User: The target is an NYN domain-containing protein from Bacteria.
Target sequence: MAYLIDGNNLLGHIAPQELRERSGRDGLVVRLLAFQRVTRARIHLVFDGNPEPTPTDVPVNPKFTIHFPGEGQSADDVIRDMIGRQTDRRRFFVVSSDRAIREMAKKSGLEPVKSEAFAAELKTAIKEGKKRRELEKRTETPSPLEIDLWGEVFRSKP
Starting binder sequence: QLYELTITIYDKKGNPRTATHSFAFNPFDDDDDDDDDDDDDKLFDLLLLFFDDDYYPQLSYRRISQ

Computed backbone of the complex, before any changes:
């Protein structure tokens, strides 16, 4: 499964008191790394504005890339381009609360997810990843029921 | 090309803990193959410190020459 994330929009929904941390791009990337460890998802994270002249794509790992707009583009333009280039649309989620982006995702056969709903998914996945890692350190194997929960639980039905 | 991600987590007193992860990136991609290993576990354990307390992350991205 894959996630295309409107990073600036999602940052606006991650409040310090909800997540007990300061807002920031680095904090979001850390959360997404933890989410990826649990879900094994491919992640495309789009931010507006890069303060340095760097490549428009910055790999975090083989399945996680941060994308920045090129000259004359906005983050929305990058997101629209990536939506239009998708050839495998199954289990491809577009995370934004921007109505125009969500409508474009829906029209392209991708699954739109509101930023506040995804922020809740992040919190759940991180909590479950922490629980599983604690069990692994005790050398105990999780039960088959817990393994099923870890595999599918945050894919809740809307 | 080879890339390097460095994650530093600072506690409330400013003491750092750091992990560095190197990887190859092919934009044509592929999937899955998780050759991941013990390094991923060490990285994840560092990330979990961020969620237990008021720790602060700092990330650094570096392209290693060919």
């Amino acid at each position: 499964m894959a996630y295309l994330i409107d990073g600036n929009n999602l940052l606006g929904h991650i409040a310090p008191q909800e997540l007990r941390e300061r807002s920031g791009r680095d904090g979001l990337v850390v959360r997404l790394l933890a989410f990826q460890r649990v879900t094994r998802a491919r992640i495309h994270l789009v931010f507006d504005g890069n303060p340095e002249p760097t490549p428009t794509d910055v790999p975090v790992n083989p399945k996680f890339t941060i994308h920045f707009p090129g000259e004359g583009q906005s983050a929305d333009d990058v997101i629209r381009d990536m939506i239009g280039r998708q050839t495998d649309r199954r289990r491809f989620f577009v995370v934004s609360s921007d109505r125009a982006i969500r409508e474009m995702a829906k029209k392209s056969g991708l699954e739109p997810v509101k930023s506040e709903a995804f922020a809740a998914e992040l919190k759940t996945a991180i909590k479950e990843g922490k629980k599983r890692r604690e069990l692994e350190k005790r050398t105990e194997t999780p039960s088959p029921l817990e393994i099923d929960l870890w595999g599918e639980v945050f894919r809740s039905k809307p | 090309q080879l890339y390097e991600l460095t994650i530093t987590i600072y506690d409330k007193k400013g003491n750092p803990r750091t992990a560095t992860h190197s990887f190859a990136f092919n934009p044509f991609d592929d999937d899955d193959d998780d050759d991941d290993d013990d390094d991923d576990d060490k990285l994840f354990d560092l990330l979990l410190l961020f969620f237990d307390d008021d720790y602060y992350p700092q990330l650094s991205y570096r392209r290693i020459s060919q």
Nothing here comes from the bench: the structures and every effect on binding are computed predictions, not measurements.

User: Take F44L + F51L + Y56L first. On the binder's helix, Phe44 lies against the target's Ala34, Arg37, Gly129 and Arg133, and Phe51 against Val30, Arg31, Ala34 and Ile126. Tyr56, on the third strand, only brushes the target's Arg22. Should this variant bind worse than the running best, which is the starting design?

Expert: Yes, far worse, by prediction, so the starting design stays the running best. The model finds no bound arrangement it can trust, so there are no new contacts to read. A likely reason is that leucine is smaller than phenylalanine and lacks its flat ring, leaving two helix positions with less to bury. The three mutations can't be separated.

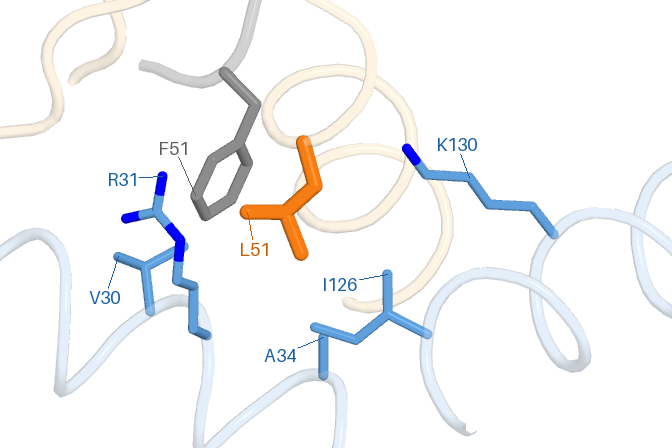
Close-up of F51L, with the old side chain gray, the new one orange and the target's Val30, Arg31, Ala34, Ile126 and Lys130 blue. In every panel, a dashed line is a polar contact in that particular model; the text follows the consensus of the predictions, so the two can differ.

User: Would I7V + F51L + L59I tighten or loosen the grip on the target? Ile7, on the binder's first strand, grazes the target's Leu33. Phe51 has the contacts just described. Leu59, on the third strand, touches Asp26 and Val29, and its backbone hydrogen-bonds to Asp26.

Expert: Loosen it, by a large predicted margin, so the starting design is kept. Val7 now grazes Val30. Leu51 keeps Arg31 and Ile126 but loses Val30 and Ala34. Ile59 keeps its contacts, adds Val30, and its backbone also bonds to Arg22. The smaller side chain at 51 is a plausible cause, though the variant doesn't isolate it.

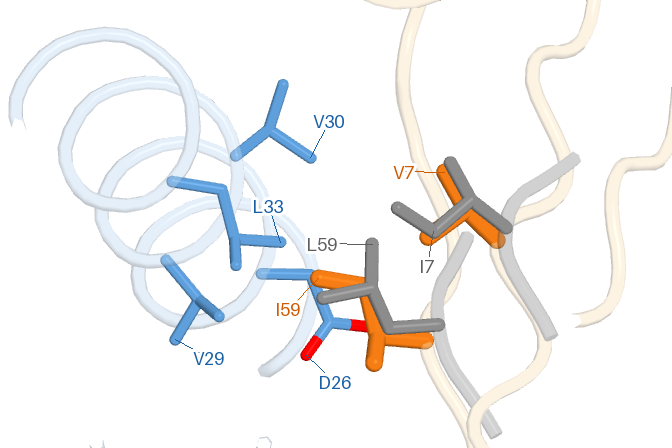
Close-up of I7V and L59I beside the target's Asp26, Val29, Val30 and Leu33.

User: Predict the consequence of I7V + D53G + Q58R for target engagement. Ile7 grazes the target's Leu33, Asp53 sits in a binder loop with no steady contact, and Gln58, on the third strand, just reaches Asp26.

Expert: Probably stronger engagement, and this variant becomes the running best. Val7 grazes Val30 and Leu33, Gly53 still touches nothing steadily, and Arg58 sits near the target's Arg22, a like charge that shouldn't help. Leu5 now meets Val60, Phe44 meets Val38 and Leu47 meets Ala34, but the previous variant gained those same contacts and was predicted far worse. The contacts therefore don't explain the gain.

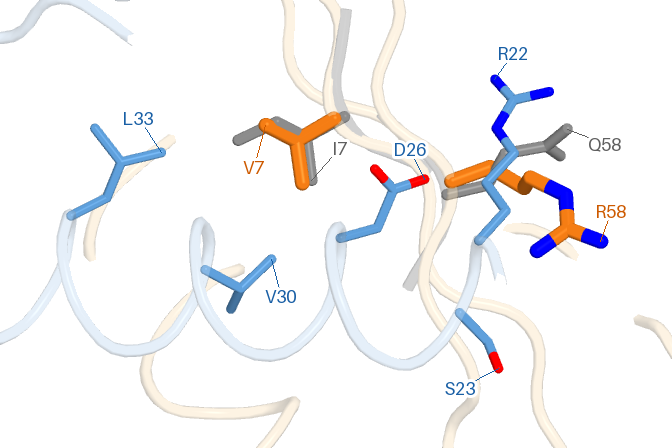
Close-up of I7V and Q58R beside the target's Arg22, Ser23, Asp26, Val30 and Leu33.

User: Should L5M + D32Q + D52R bind worse than the running best? Leu5, on the first strand, rests on the target's Val60. Asp32, in a binder loop, forms a salt bridge with Arg42, and Asp52, on the helix, forms one with Lys130.

Expert: No, about the same is expected, so the running best is unchanged. Met5 still covers Val60, as one greasy side chain replacing another might. Gln32 and Arg52 make no steady contact, so both salt bridges are gone. In this combination, at least, the model seems to tolerate their loss.

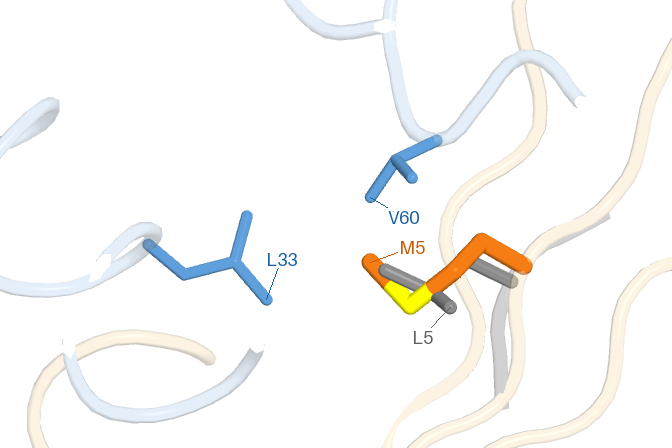
Close-up of L5M beside the target's Leu33 and Val60.

User: Would F23R + D34E + F44L tighten or loosen the grip? Phe23, on the binder's second strand, covers the target's Pro59, Val60, Asn61 and Pro62. Asp34 is in a loop without a steady contact. Phe44 touches Ala34, Arg37, Val38, Gly129 and Arg133.

Expert: Loosen it greatly, the model predicts, and the running best stands. No trustworthy pose emerges, so the new contacts are unknown. A charged arginine is probably a poor substitute for an aromatic ring against prolines and a valine, but F44L changes a second large contact, and the blame can't be divided.

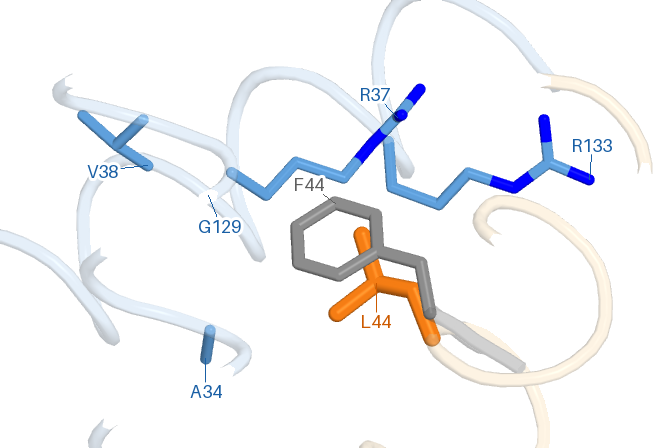
Close-up of F44L beside the target's Ala34, Arg37, Val38, Gly129 and Arg133.

User: Predict the consequence of D32Q + D45E + F50Y. Asp32 pairs with the target's Arg42. On the helix, Asp45 forms salt bridges with Arg133 and Lys137, and Phe50 lies against Val30 and Arg31.

Expert: Probably much weaker engagement, so the variant is dropped. Gln32 has no steady contact, Glu45 keeps Arg133 but loses Lys137, and Tyr50 holds Val30 and Arg31 while adding Gly27. Elsewhere, Leu5 no longer reaches Val60. Losing a charge pair may contribute, but the size of the drop isn't explained by these contacts.

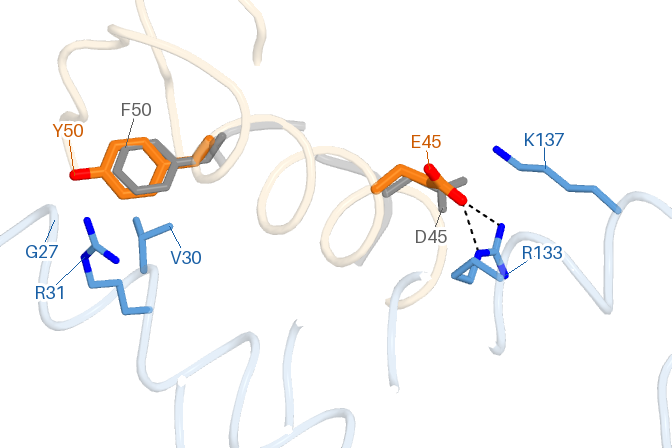
Close-up of D45E and F50Y beside the target's Gly27, Val30, Arg31, Arg133 and Lys137.

User: Should D32N + L47S + P57K bind worse than the running best? Asp32 holds the target's Arg42, Leu47 on the helix nestles against Val30, Leu33 and Ala34, and Pro57 on the third strand touches Asp26.

Expert: Yes, far worse in the prediction, and the running best remains. The model offers no reliable pose. Small, polar serine is likely a poor match for the greasy patch that Leu47 covers, though the other two mutations may share the cost.

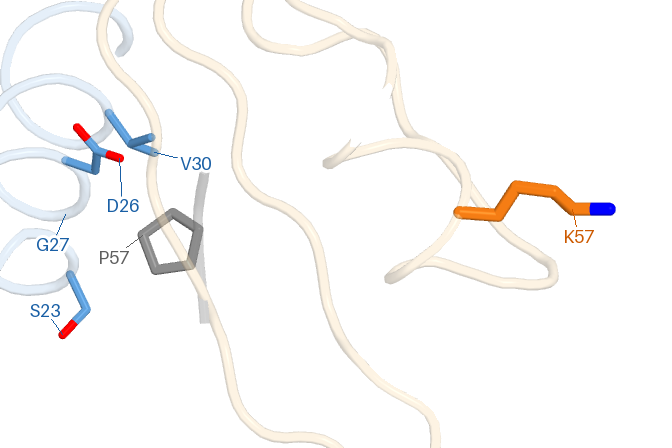
Close-up of P57K, with the variant laid onto the earlier design's pose, beside the target's Ser23, Asp26, Gly27 and Val30.

User: Would L5A + D32N + D39E tighten or loosen the grip? Leu5 rests on the target's Val60, Asp32 pairs with Arg42, and Asp39, in a binder loop, touches Arg37 and forms salt bridges with Arg37 and Arg40.

Expert: Loosen it, with a large predicted loss, so nothing is carried forward. Ala5 only skims Val60, and neither Asn32 nor Glu39 keeps a steady contact. The interface probably suffers from less greasy surface and fewer charge pairs together. Glu39 still carries a negative charge, so charge alone doesn't secure those arginines.

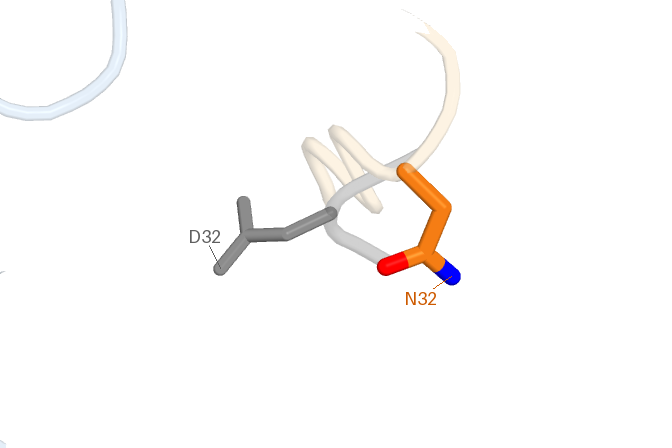
Close-up of D32N, with the old binder laid onto the new pose and no target residue close enough to be drawn.

User: Predict the consequence of D40T + D41N + L59M. Asp40, in a loop, brushes the target's Arg37. Asp41, on the helix, forms salt bridges with Arg37 and Arg133, though it also sits near the like-charged Glu136. Leu59 touches Asp26 and Val29, and its backbone bonds to Arg22 and Asp26.

Expert: Probably much weaker engagement, leaving the running best in place. Thr40 still brushes Arg37. Asn41 swaps two salt bridges for a hydrogen bond to Arg37, while still touching Arg133. Met59 adds Val30, but its backbone bonds only to Asp26. Asp36 picks up a salt bridge with Arg37, evidently not enough to compensate. The loss of charge at 41 is a reasonable suspect, not a proven one.

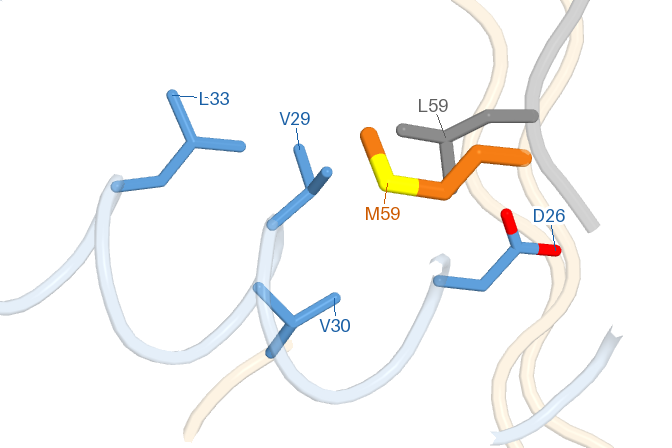
Close-up of L59M beside the target's Asp26, Val29, Val30 and Leu33.

User: Should L5N + D34Y + F51I bind worse than the running best? Leu5 covers the target's Val60, Asp34 has no steady contact, and Phe51 lies against Arg31, Ala34 and Ile126.

Expert: Yes, far worse is the expectation, so the running best holds. Asn5 still touches Val60 and its side chain hydrogen-bonds to that residue's backbone. Tyr34 gains Pro62 and Lys63, while Ile51 gives up Ala34. New contacts don't guarantee a better prediction. Ile51 lacks the aromatic ring, which may matter, but polar Asn5 could be costly too.

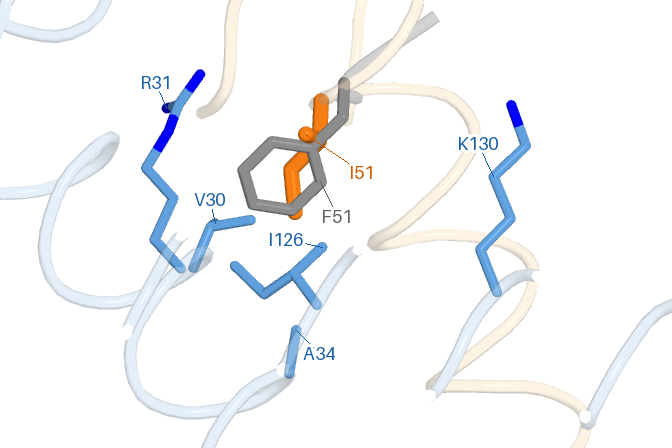
Close-up of F51I beside the target's Val30, Arg31, Ala34, Ile126 and Lys130.

User: Would Y3F + F23V + R58Y tighten or loosen the grip? Tyr3, on the first strand, touches the target's Pro59. Phe23 spans Pro59, Val60, Asn61 and Pro62, and Arg58 sits near the like-charged Arg22.

Expert: Loosen it greatly, according to the model, and the running best is retained. There is no dependable pose to inspect. Valine is greasy but much smaller than phenylalanine, so it probably can't cover the same stretch. Y3F and R58Y remain possible contributors.

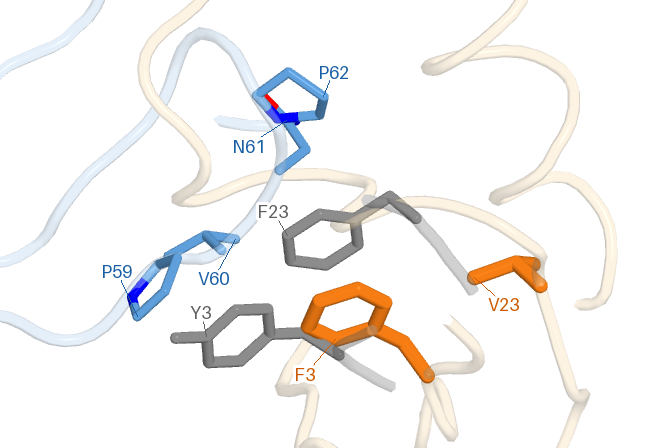
Close-up of Y3F and F23V, with the variant laid onto the earlier design's pose, beside the target's Pro59, Val60, Asn61 and Pro62.

User: Predict the consequence of D45E + F50L + F51L, all on the helix. Asp45 bridges the target's Arg133 and Lys137, Phe50 touches Val30 and Arg31, and Phe51 touches Arg31, Ala34 and Ile126.

Expert: Probably much weaker engagement, so the running best is untouched. Glu45 keeps only the Arg133 salt bridge, Leu50 only Val30, and Leu51 loses Ala34. Leu5 also comes away from Val60. Two smaller side chains in place of aromatic rings would be expected to bury less, but D45E is mixed in.

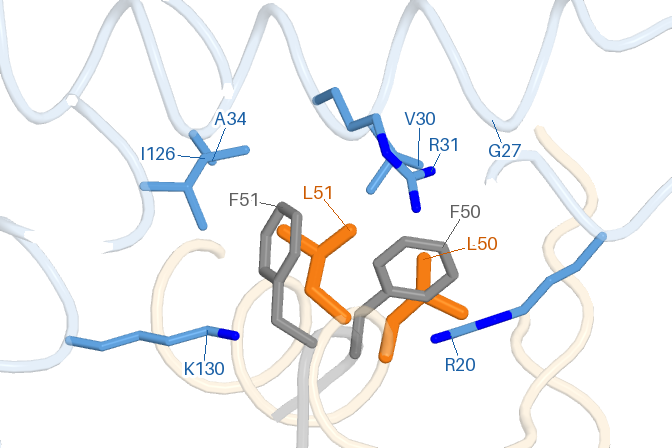
Close-up of F50L and F51L beside the target's Arg20, Gly27, Val30, Arg31, Ala34, Ile126 and Lys130.

User: Should F25Y + D37E + L59V bind worse than the running best? Phe25, on the second strand, touches the target's Pro59. Asp37, in a loop, brushes Lys63. Leu59 touches Asp26 and Val29, with backbone bonds to Arg22 and Asp26.

Expert: No, it should bind better, and it becomes the new running best. Tyr25 keeps Pro59, Glu37 has no steady contact, and Val59 keeps Asp26 and Val29 but only the backbone bond to Asp26. Leu5 gains Leu33 and Phe51 gains Val30, while Phe44 loses Val38 and Phe50 loses Arg31. With gains and losses this mixed, the contacts don't account for the improvement, and no single mutation earns the credit.

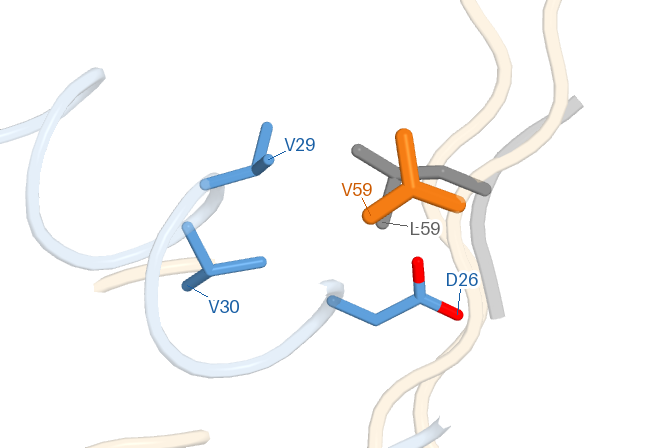
Close-up of L59V beside the target's Asp26, Val29 and Val30.

User: Would D45E + L47F + R58K tighten or loosen the grip on the target? Asp45 bridges Arg133 and Lys137, Leu47 lies against Val30, Leu33 and Ala34, and Arg58 now just reaches Asp26.

Expert: Loosen it, and by a lot, the model says, so the running best stays. Yet Glu45, Phe47 and Lys58 all keep their predecessors' contacts. The visible losses are elsewhere: Asp32 lets go of Arg42, and Asp41 of Arg133. Phe47 is bulkier than leucine and may disturb its surroundings, but that is only a guess.

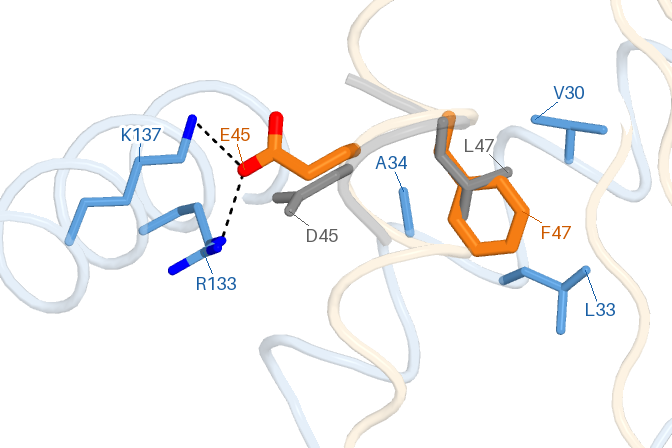
Close-up of D45E and L47F beside the target's Val30, Leu33, Ala34, Arg133 and Lys137.

User: Predict the consequence of D32E + D39W + Y61T. Asp32 pairs with the target's Arg42, Asp39 with Arg37 and Arg40, and Tyr61, on the third strand, covers Val58, Val60 and Ile66.

Expert: Probably weaker engagement, a plain loss, so the running best is kept. Glu32 has no steady contact, and Trp39 still touches Arg37 but forms no salt bridge. Thr61 touches Pro59, and its side chain hydrogen-bonds to that residue's backbone, but the three greasy neighbors are lost. Smaller, more polar threonine likely suits them less, and uncharged Trp39 can't replace the charge pairs.

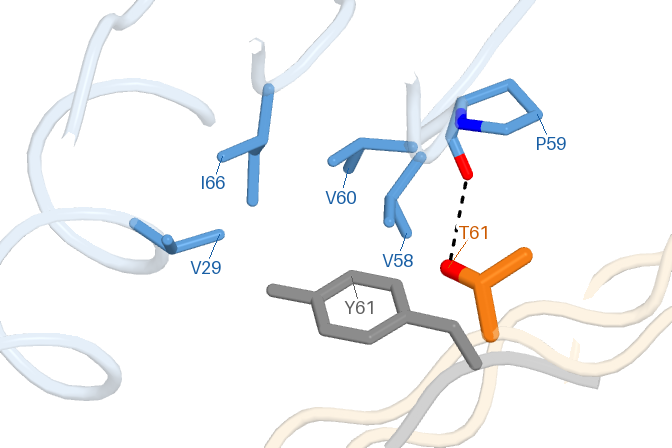
Close-up of Y61T beside the target's Val29, Val58, Pro59, Val60 and Ile66.

User: Should F23V + F44W + F51Y bind worse than the running best? Phe23 covers the target's Pro59, Val60, Asn61 and Pro62. Phe44 touches Ala34, Arg37, Gly129 and Arg133, and Phe51 touches Val30, Arg31, Ala34 and Ile126.

Expert: Yes, far worse, as predicted, and the running best survives. The binder shifts in its modelled pose. Val23 retains only Asn61, and Tyr51 only Arg31 and Ile126, while Trp44 keeps everything and adds Val38. Asp32 and Asp39 lose their salt bridges with Arg42 and Arg37. The small valine probably leaves the strand contact thin, but the shift blurs any single cause.

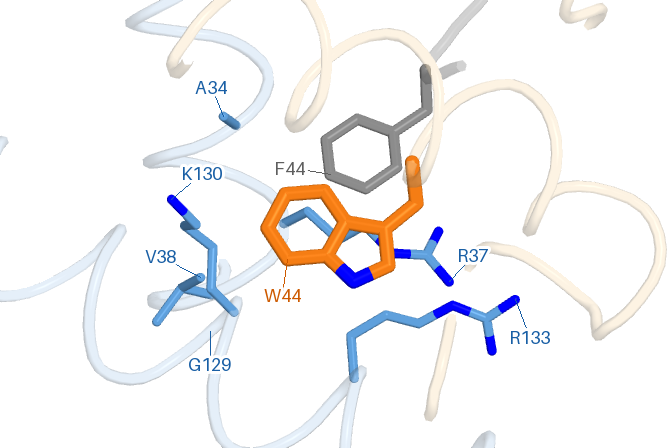
Close-up of F44W beside the target's Ala34, Arg37, Val38, Gly129, Lys130 and Arg133.

User: Would F23V + Y25W + D52T tighten or loosen the grip? Phe23 has the same four contacts, Tyr25 touches the target's Pro59, and Asp52 pairs with Lys130.

Expert: Loosen it, with a large predicted loss, so the running best is again unchanged. No pose is reliable enough to show new contacts. Reduced bulk at 23 is the likeliest common thread with the other F23V variants, though it is never tested alone.

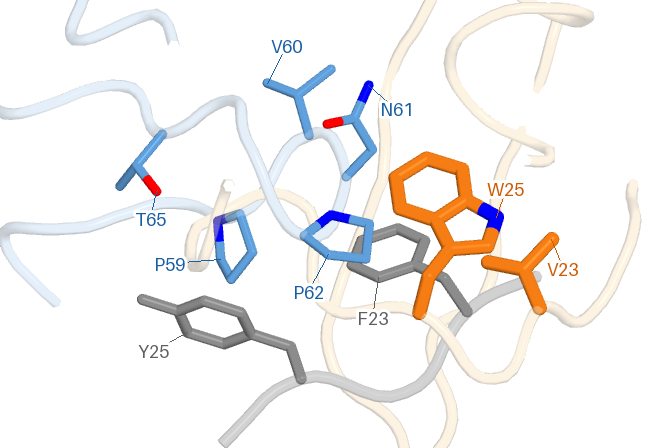
Close-up of F23V and Y25W, with the variant laid onto the earlier design's pose, beside the target's Pro59, Val60, Asn61, Pro62 and Thr65.

User: Which design is the overall best, and what does this target want from a binder?

Expert: The best is the variant that added F25Y + D37E + L59V to I7V + D53G + Q58R. It is predicted to bind far better than the starting design.
Final binder sequence: QLYELTVTIYDKKGNPRTATHSFAYNPFDDDDDDDDEDDDDKLFDLLLLFFDGDYYPRVSYRRISQ

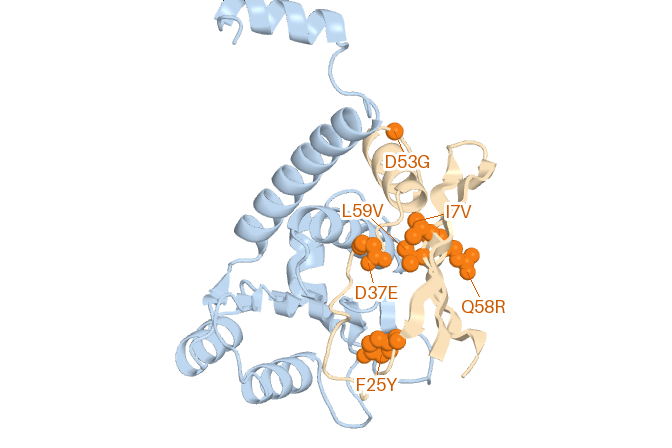
The whole final complex, with the target pale blue, the binder pale orange and the side chains that differ from the start shown as orange spheres.

Expert: The predictions favor large aromatic side chains at the main greasy contacts. Phe23 covers the target's strand and loop from Pro59 to Pro62, while Phe44, Phe50 and Phe51 lie against its helices. Every variant that changes any of these is predicted far worse, even when the substitute is another aromatic, though always alongside other mutations. Leu47 and Tyr61 also look worth keeping. Position 5 wants a sizeable greasy side chain: methionine appears in a neutral variant, alanine and asparagine in poor ones.

The target's arginines and lysines call for acids opposite them. Asp39, Asp41 and Asp45 face Arg37, Arg40, Arg133 and Lys137, and glutamate at 39 or 45 appears only in poor variants, so aspartate is the safer choice. Asp32 and Asp52 seem more negotiable, since one variant loses both their salt bridges with little predicted change.

At 59, valine belongs to an improvement, while isoleucine and methionine belong to large losses; at 25, tyrosine fares better than tryptophan. These comparisons are all confounded by companion mutations. What to avoid, then, is shrinking the aromatics, putting polar or charged groups on greasy patches, and removing several acids at once. Nor should a longer contact list be trusted by itself: several variants gain contacts and are still predicted to bind far worse.